A phenylalanine on one of the target's strands offers a binder a flat, greasy ring to gather around, with a tyrosine nearby and charged side chains at the margins. The target is an aspartyl protease, or possibly one domain of it, from unclassified Deltaproteobacteria, and the design is a 64-residue minibinder. Every structure and every effect on binding described here is computed, not measured.

The target sequence: MADHPYRLDGELIIISVKLRGKLGSYNGKFVLDTGSSAIIIDHEIASDLGYSAKDGIGFSTVRSAVGKEKGYRLQIESIESLGQKTGSIEVRCHDLKEQGVEGLIGMSFLKQFKWCVDPEKQIISVK

The starting binder: GIEILLYPRVHKIYIEKDGKEALVFIDPSTLEAIILARDAQGNIKSFEEKNDDATLARLKEIFA

That ring is the target's Phe59. The binder meets it with Tyr14, Glu21, Leu23, Leu36, Arg38 and Ile44, spread over strands 2 to 5. On the flanks, the binder's Lys12 and Glu48 form salt bridges with the target's Glu69 and Lys54. All mutations are in the binder, and each variant is compared with the parent, the best design up to that point.

## Aromatics on strand 3

What happens with E21Y and L23W? The variant is predicted to bind far more weakly. In the parent, both positions touch the target's Phe59, and Leu23 also reaches its Gly71 and Tyr72. The variant has no reliable placement on the target, so its contacts are unknown. The large rings may crowd a surface that is already covered.

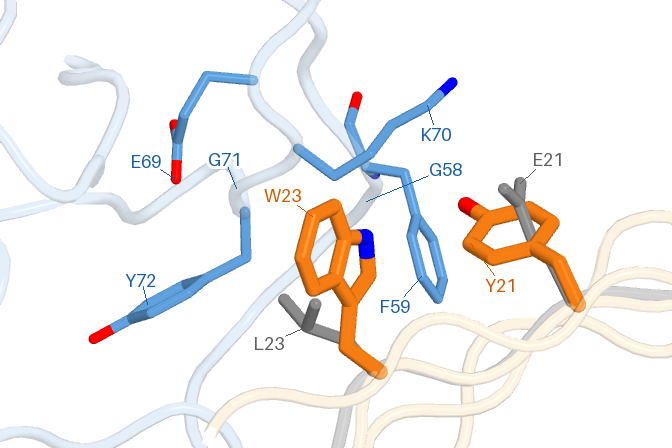
L23W and E21Y, overlaid on the parent's pose near the target's Phe59, Gly71 and Tyr72, with old side chains gray, new ones orange and target residues blue. Each close-up shows one of several predicted models, with close polar atoms joined by dashes; the text counts only contacts that most of the models share.

## A methyl and a hydroxyl

How do V10I and A33S fare? They outperform the parent in silico. Loop residue Val10 has no lasting target contact, but the longer Ile10 reaches the target's Asp95. Position 33, on strand 4, makes no stable contact before or after.

Binder strand 1 also engages: Glu3 forms a salt bridge with the target's Lys68, Leu5 rests against its Lys70, and Tyr7 hydrogen-bonds to the backbone of its Lys68. This wider interface plausibly explains the gain, though neither mutation is tested alone. Both carry forward into the new parent.

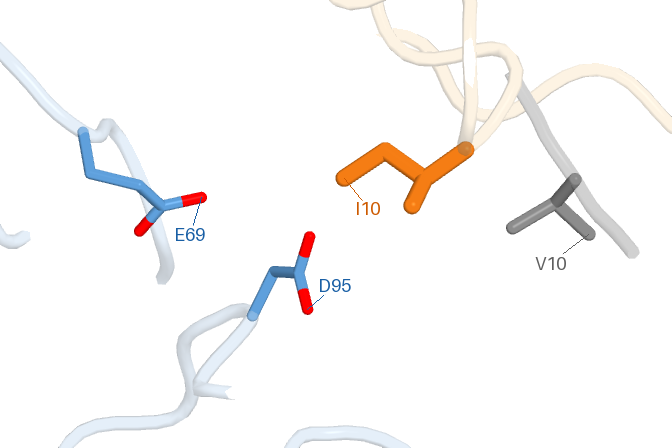
V10I near the target's Glu69 and Asp95, with the old binder overlaid on the new pose.

## Two polar side chains

Do S29K and A37S help or hurt? They are expected to hurt badly. Loop position 29 stays clear of the target, and position 37 on strand 4 only grazes its Phe59 either way. The binder's Phe25 picks up the target's His43, but the new strand 1 contacts disappear. That loss may account for the result, although local contacts do not reveal its cause.

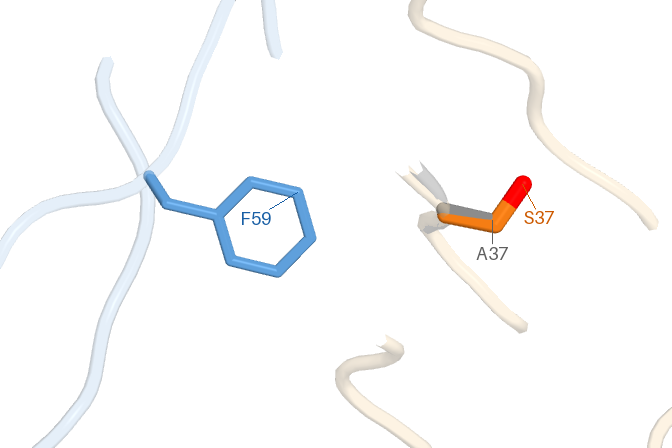
A37S beside the target's Phe59.

## Lysine and methionine

What about R9K with F25M? Predicted binding is much weaker, with no dependable pose. In the parent, loop residue Arg9 forms a salt bridge with the target's Asp95 and lies against its Lys97, while Phe25 on strand 3 meets the target's Ala53 and Tyr72. Lysine keeps the charge and methionine the greasiness, so the shapes of the original side chains may matter.

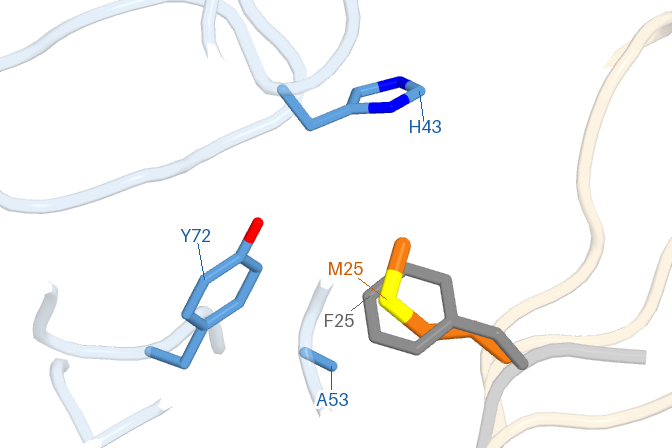
F25M near the target's His43, Ala53 and Tyr72.

## A charge reversal and an isomer

Where do E21K and I34L lead? The pair underperforms heavily in silico. The parent's Glu21 touches the target's Phe59, and Ile34 on strand 4 sits against its Ala53 and Lys54. The variant cannot be placed with confidence. Leucine moves the branch away from the backbone, which generally suits a strand less well, but the charge reversal could equally be responsible.

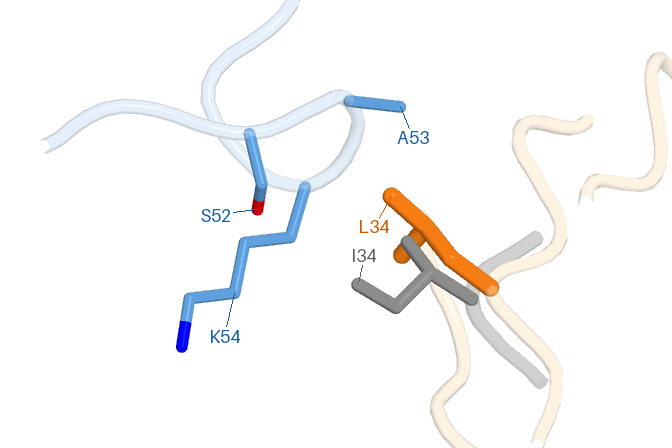
I34L, overlaid on the parent's pose near the target's Ser52, Ala53 and Lys54.

## Reshaping strands 2 and 3

How does the binder take Y14W and L23I? It is predicted to bind far more weakly, and its position becomes uncertain. The parent's Tyr14 and Leu23 both touch the target's Phe59 and Lys70, with Leu23 extending to Gly71 and Tyr72. Tryptophan adds bulk and isoleucine redistributes it, and either could disturb a close fit.

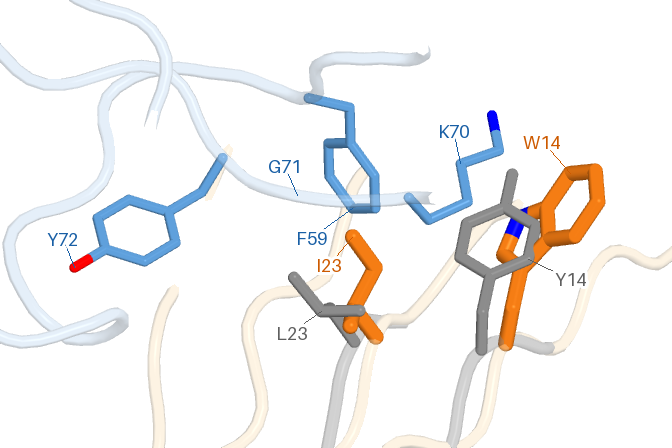
L23I and Y14W near the target's Phe59, Lys70, Gly71 and Tyr72.

## Moving a tyrosine

What follows from Y7I and L36Y? They are expected to hurt substantially, leaving no trustworthy pose. In the parent, Tyr7 hydrogen-bonds to the target's backbone at Lys68 and Lys70 and leans on its Glu69. Leu36 covers the target's Gly56 and Phe59. Isoleucine offers less surface at 7, while tyrosine at 36 may be too large to lie so near a glycine's backbone.

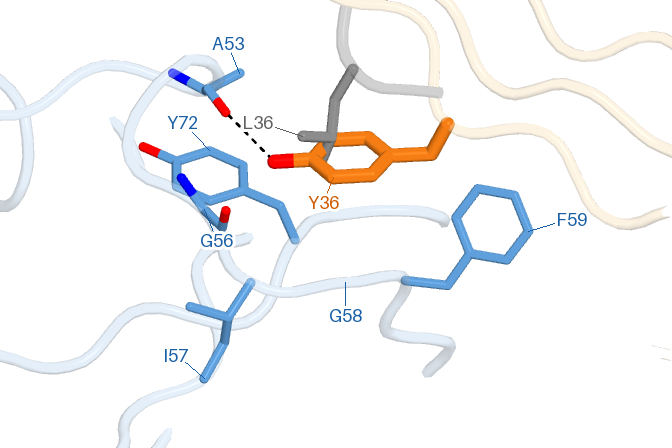
L36Y near the target's Gly56, Phe59 and Tyr72.

## A pair of tyrosines

Will L23Y and S46Y change the picture? This variant falls far short of the parent in silico and has no credible placement. It replaces Leu23, next to the target's Phe59 and Tyr72, and Ser46 on strand 5, which touches the target's Lys54 and hydrogen-bonds to its backbone. Such a close approach probably favors a small residue at 46.

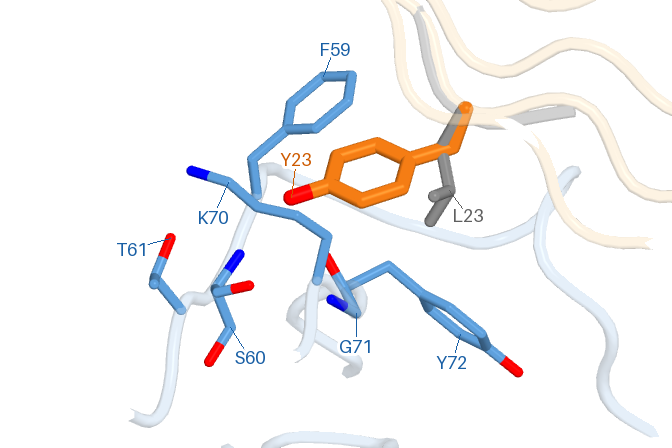
L23Y, overlaid on the parent's pose near the target's Phe59, Lys70, Gly71 and Tyr72.

## Removing a ring and a charge

What do Y14L and E48Q do? Together they are predicted to weaken binding greatly, and the pose is unresolved. Leucine lacks the broad face that Tyr14 presents to the target's Phe59 and Lys70. Neutral glutamine cannot reproduce the salt bridge from Glu48, on strand 5, to the target's Lys54. This variant cannot separate the two effects.

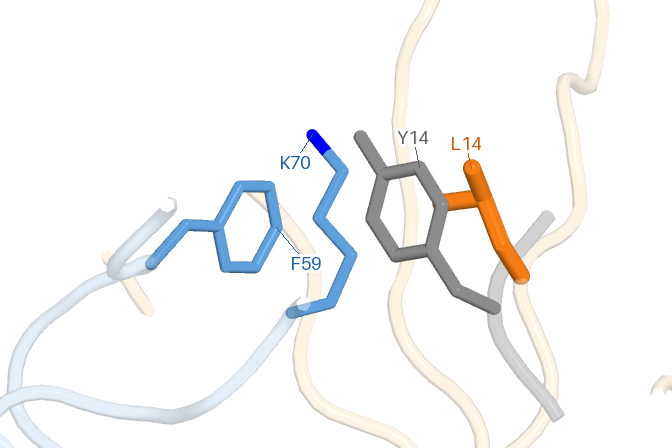
Y14L near the target's Phe59 and Lys70.

## Glycine and glutamate

How about L31G and Q41E? They are expected to hurt a great deal. Neither position holds a stable target contact before or after, yet the binder's Glu3, Leu5 and Tyr7 lose the links to the target's Lys68 and Lys70 that arrived with V10I and A33S. Glycine at 31 may loosen strand 4 and thereby the fold, though the loop glutamate cannot be ruled out.

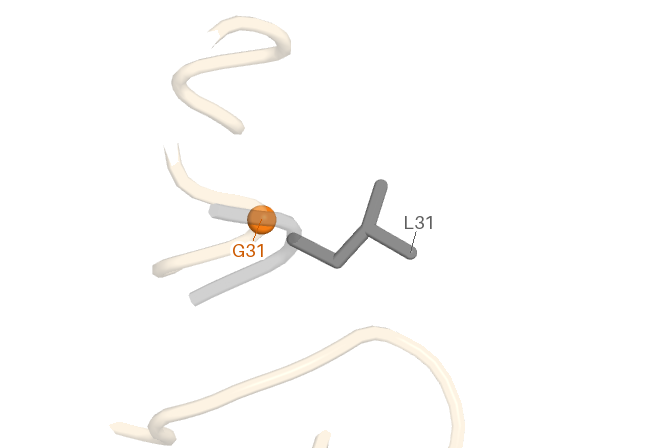
L31G, with no target residue close enough to be drawn.

## Replacing two arginines

What becomes of R9E with R38M? The variant underperforms by a wide margin in silico, with no convincing pose. Glutamate would put a negative charge where Arg9 pairs with the target's negative Asp95, so repulsion is plausible. Methionine also removes the flat, charged tip of Arg38, a strand 4 residue that lies against the target's Phe59.

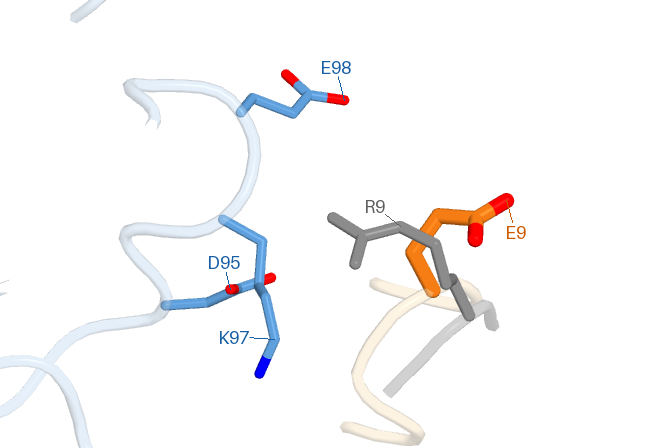
R9E, overlaid on the parent's pose near the target's Asp95, Lys97 and Glu98.

## Strand 1 and a loop

How does L6I do alongside S29K? The variant is predicted to bind more tightly. Neither position makes a lasting target contact, but the neighboring binder residue Tyr7 now also nestles against the target's Lys70. Isoleucine favors strands and may steady strand 1, although the credit belongs to the pair. Since S29K appears here too, the earlier setback probably comes from A37S or from that combination. L6I and S29K join the parent.

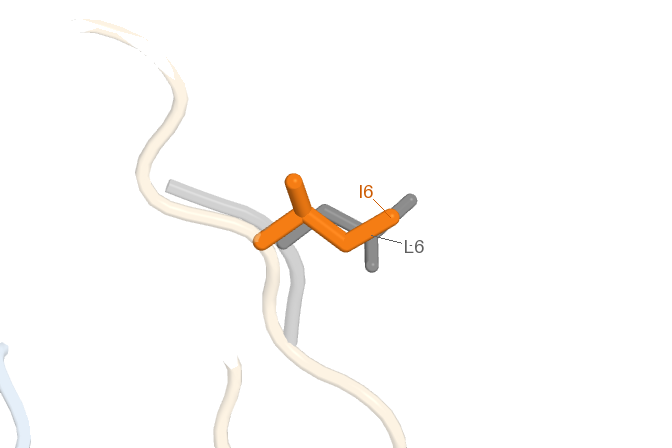
L6I, with no target residue near enough to be shown.

## Tyrosine in, tyrosine out

What is the effect of R9Y and Y14L? Much weaker binding is predicted, and the binder's placement is unclear. Tyrosine cannot make Arg9's salt bridge with the target's Asp95, and leucine again removes the ring beside the target's Phe59 and Lys70. Either loss could be enough.

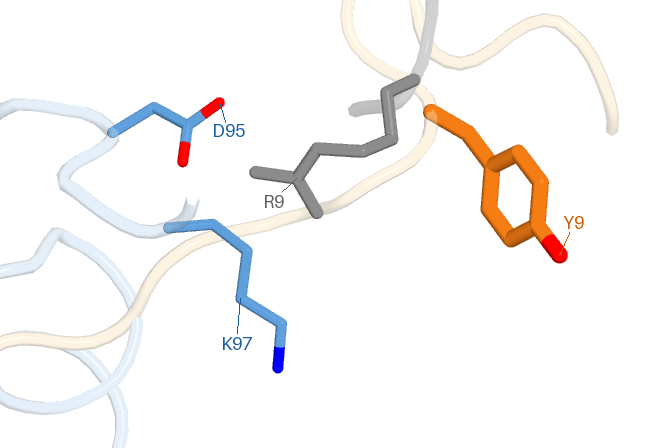
R9Y, overlaid on the parent's pose near the target's Asp95 and Lys97.

## An acid and a ring

Are L5E and I34F gains or losses? They are expected to hurt severely, and no firm pose emerges. The parent's Leu5 lies against the target's Lys68 and Lys70. Glutamate might seem a natural partner, but lysines also have greasy stems that leucine may suit better. Meanwhile, phenylalanine may overfill Ile34's place beside the target's Ala53 and Lys54.

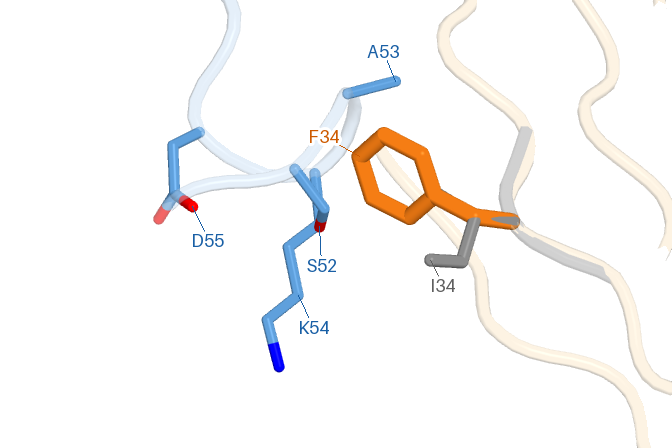
I34F, overlaid on the parent's pose near the target's Ala53, Lys54 and Asp55.

## One smaller, one larger

What comes of I34T and I44Y? They underperform markedly in silico. Thr34 keeps isoleucine's contacts with the target's Ala53 and Lys54. On strand 5, Tyr44 still touches the target's Gly58 and Phe59 but gives up Ile57, and the binder's Tyr14 loses Phe59. The larger ring at 44 may be upsetting the cluster around that phenylalanine.

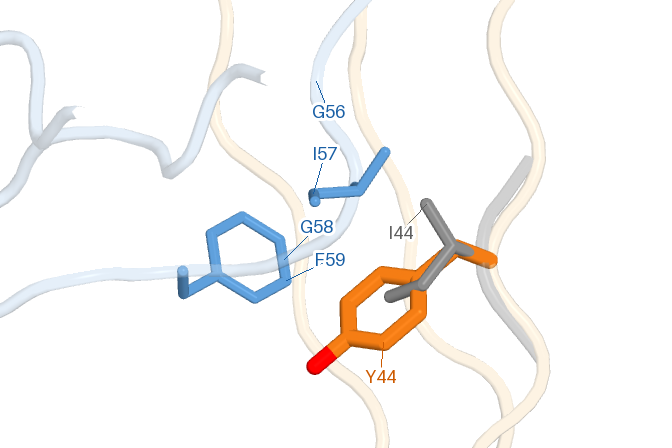
I44Y near the target's Ile57, Gly58 and Phe59.

## Trading away two charges

How do E21I and R38Y compare with the parent? They are predicted to bind far more weakly. Glu21 and Arg38 both border the target's Phe59, and greasier replacements might look appropriate, but the variant has no reliable pose. Long, charged side chains may suit this spot because they can touch the ring while leaving their tips in water.

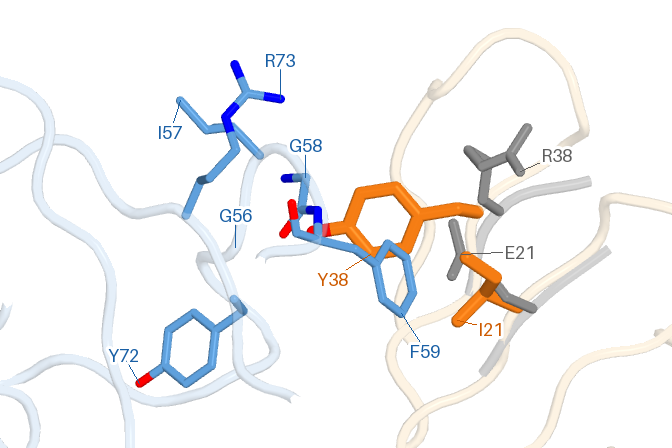
R38Y and E21I, overlaid on the parent's pose near the target's Gly58, Phe59 and Tyr72.

## Threonine with methionine

What if I34T is paired with E48M? Predicted binding is about the same, and the parent stays. Thr34, branched like isoleucine, again meets the target's Ala53 and Lys54. Met48 loses the salt bridge to that lysine but still lies against it. The bridge therefore seems dispensable in this setting, and I44Y becomes the likelier cause of the earlier drop with I34T.

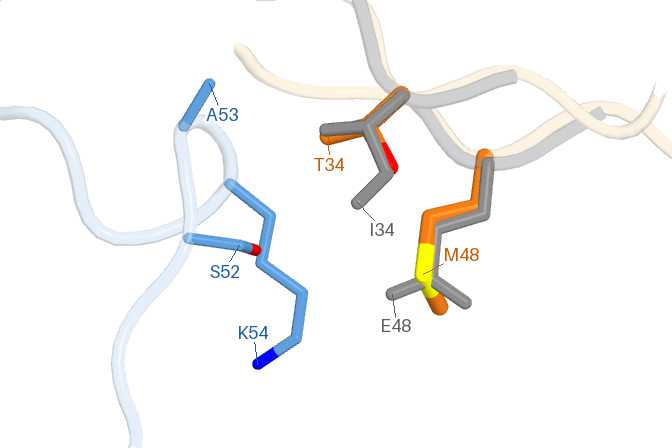
I34T and E48M near the target's Ser52, Ala53 and Lys54.

## Replacing two tyrosines

What happens under Y7F and Y14V? They are expected to hurt considerably, and the pose becomes doubtful. Phenylalanine keeps the ring but drops the hydroxyl of Tyr7, which lies along the target's Lys68 to Lys70. Valine removes most of the surface Tyr14 offers the target's Phe59 and Lys70. That is the larger chemical change, but the hydroxyl may matter too.

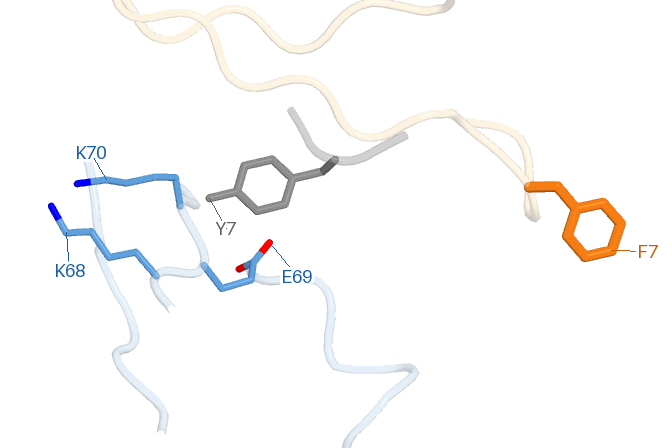
Y7F, overlaid on the parent's pose near the target's Lys68, Glu69 and Lys70.

## What the target asks of a binder

The best design carries L6I, V10I, S29K and A33S. It is predicted to bind far more tightly than the starting binder, with a confidently modelled interface.

Its sequence: GIEILIYPRIHKIYIEKDGKEALVFIDPKTLESIILARDAQGNIKSFEEKNDDATLARLKEIFA

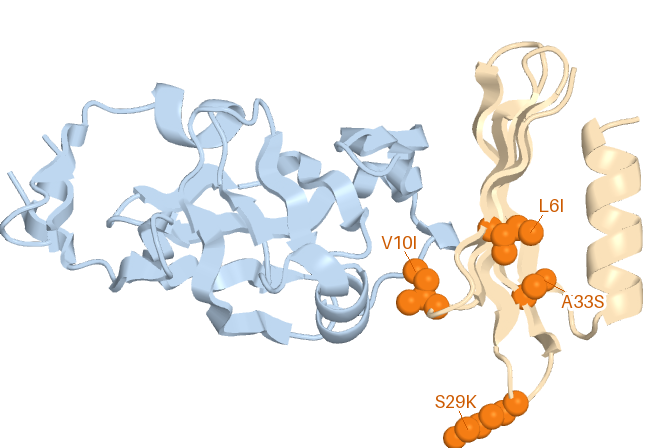
The final complex, with the target pale blue, the binder pale orange and side chains that differ from the start as orange spheres.

Because mutations come in pairs, preferences at single positions are inferences. The predictions favor keeping the cluster around the target's Phe59: tyrosine at binder position 14, medium aliphatic side chains at 23, 36 and 44, and long, charged ones at 21 and 38. Beside the target's Ala53 and Lys54, they favor phenylalanine at 25, branched isoleucine or threonine at 34 and a small serine at 46. Position 48 appears to accept glutamate or methionine.

Along the target's Lys68 to Lys70, the favored binder supplies an acid at 3, leucine at 5, tyrosine at 7 and lysine at 12, combining charge pairs, backbone hydrogen bonds and contact with the lysine stems. Its Arg9 and Ile10 extend the interface to the target's Asp95.

The predictions argue against larger rings around the target's Phe59, replacing the binder's Arg9 or Tyr14, and changes that loosen the hold of strand 1. They favor modest mutations outside the central cluster that leave it intact while the binder's edge engages more of the target.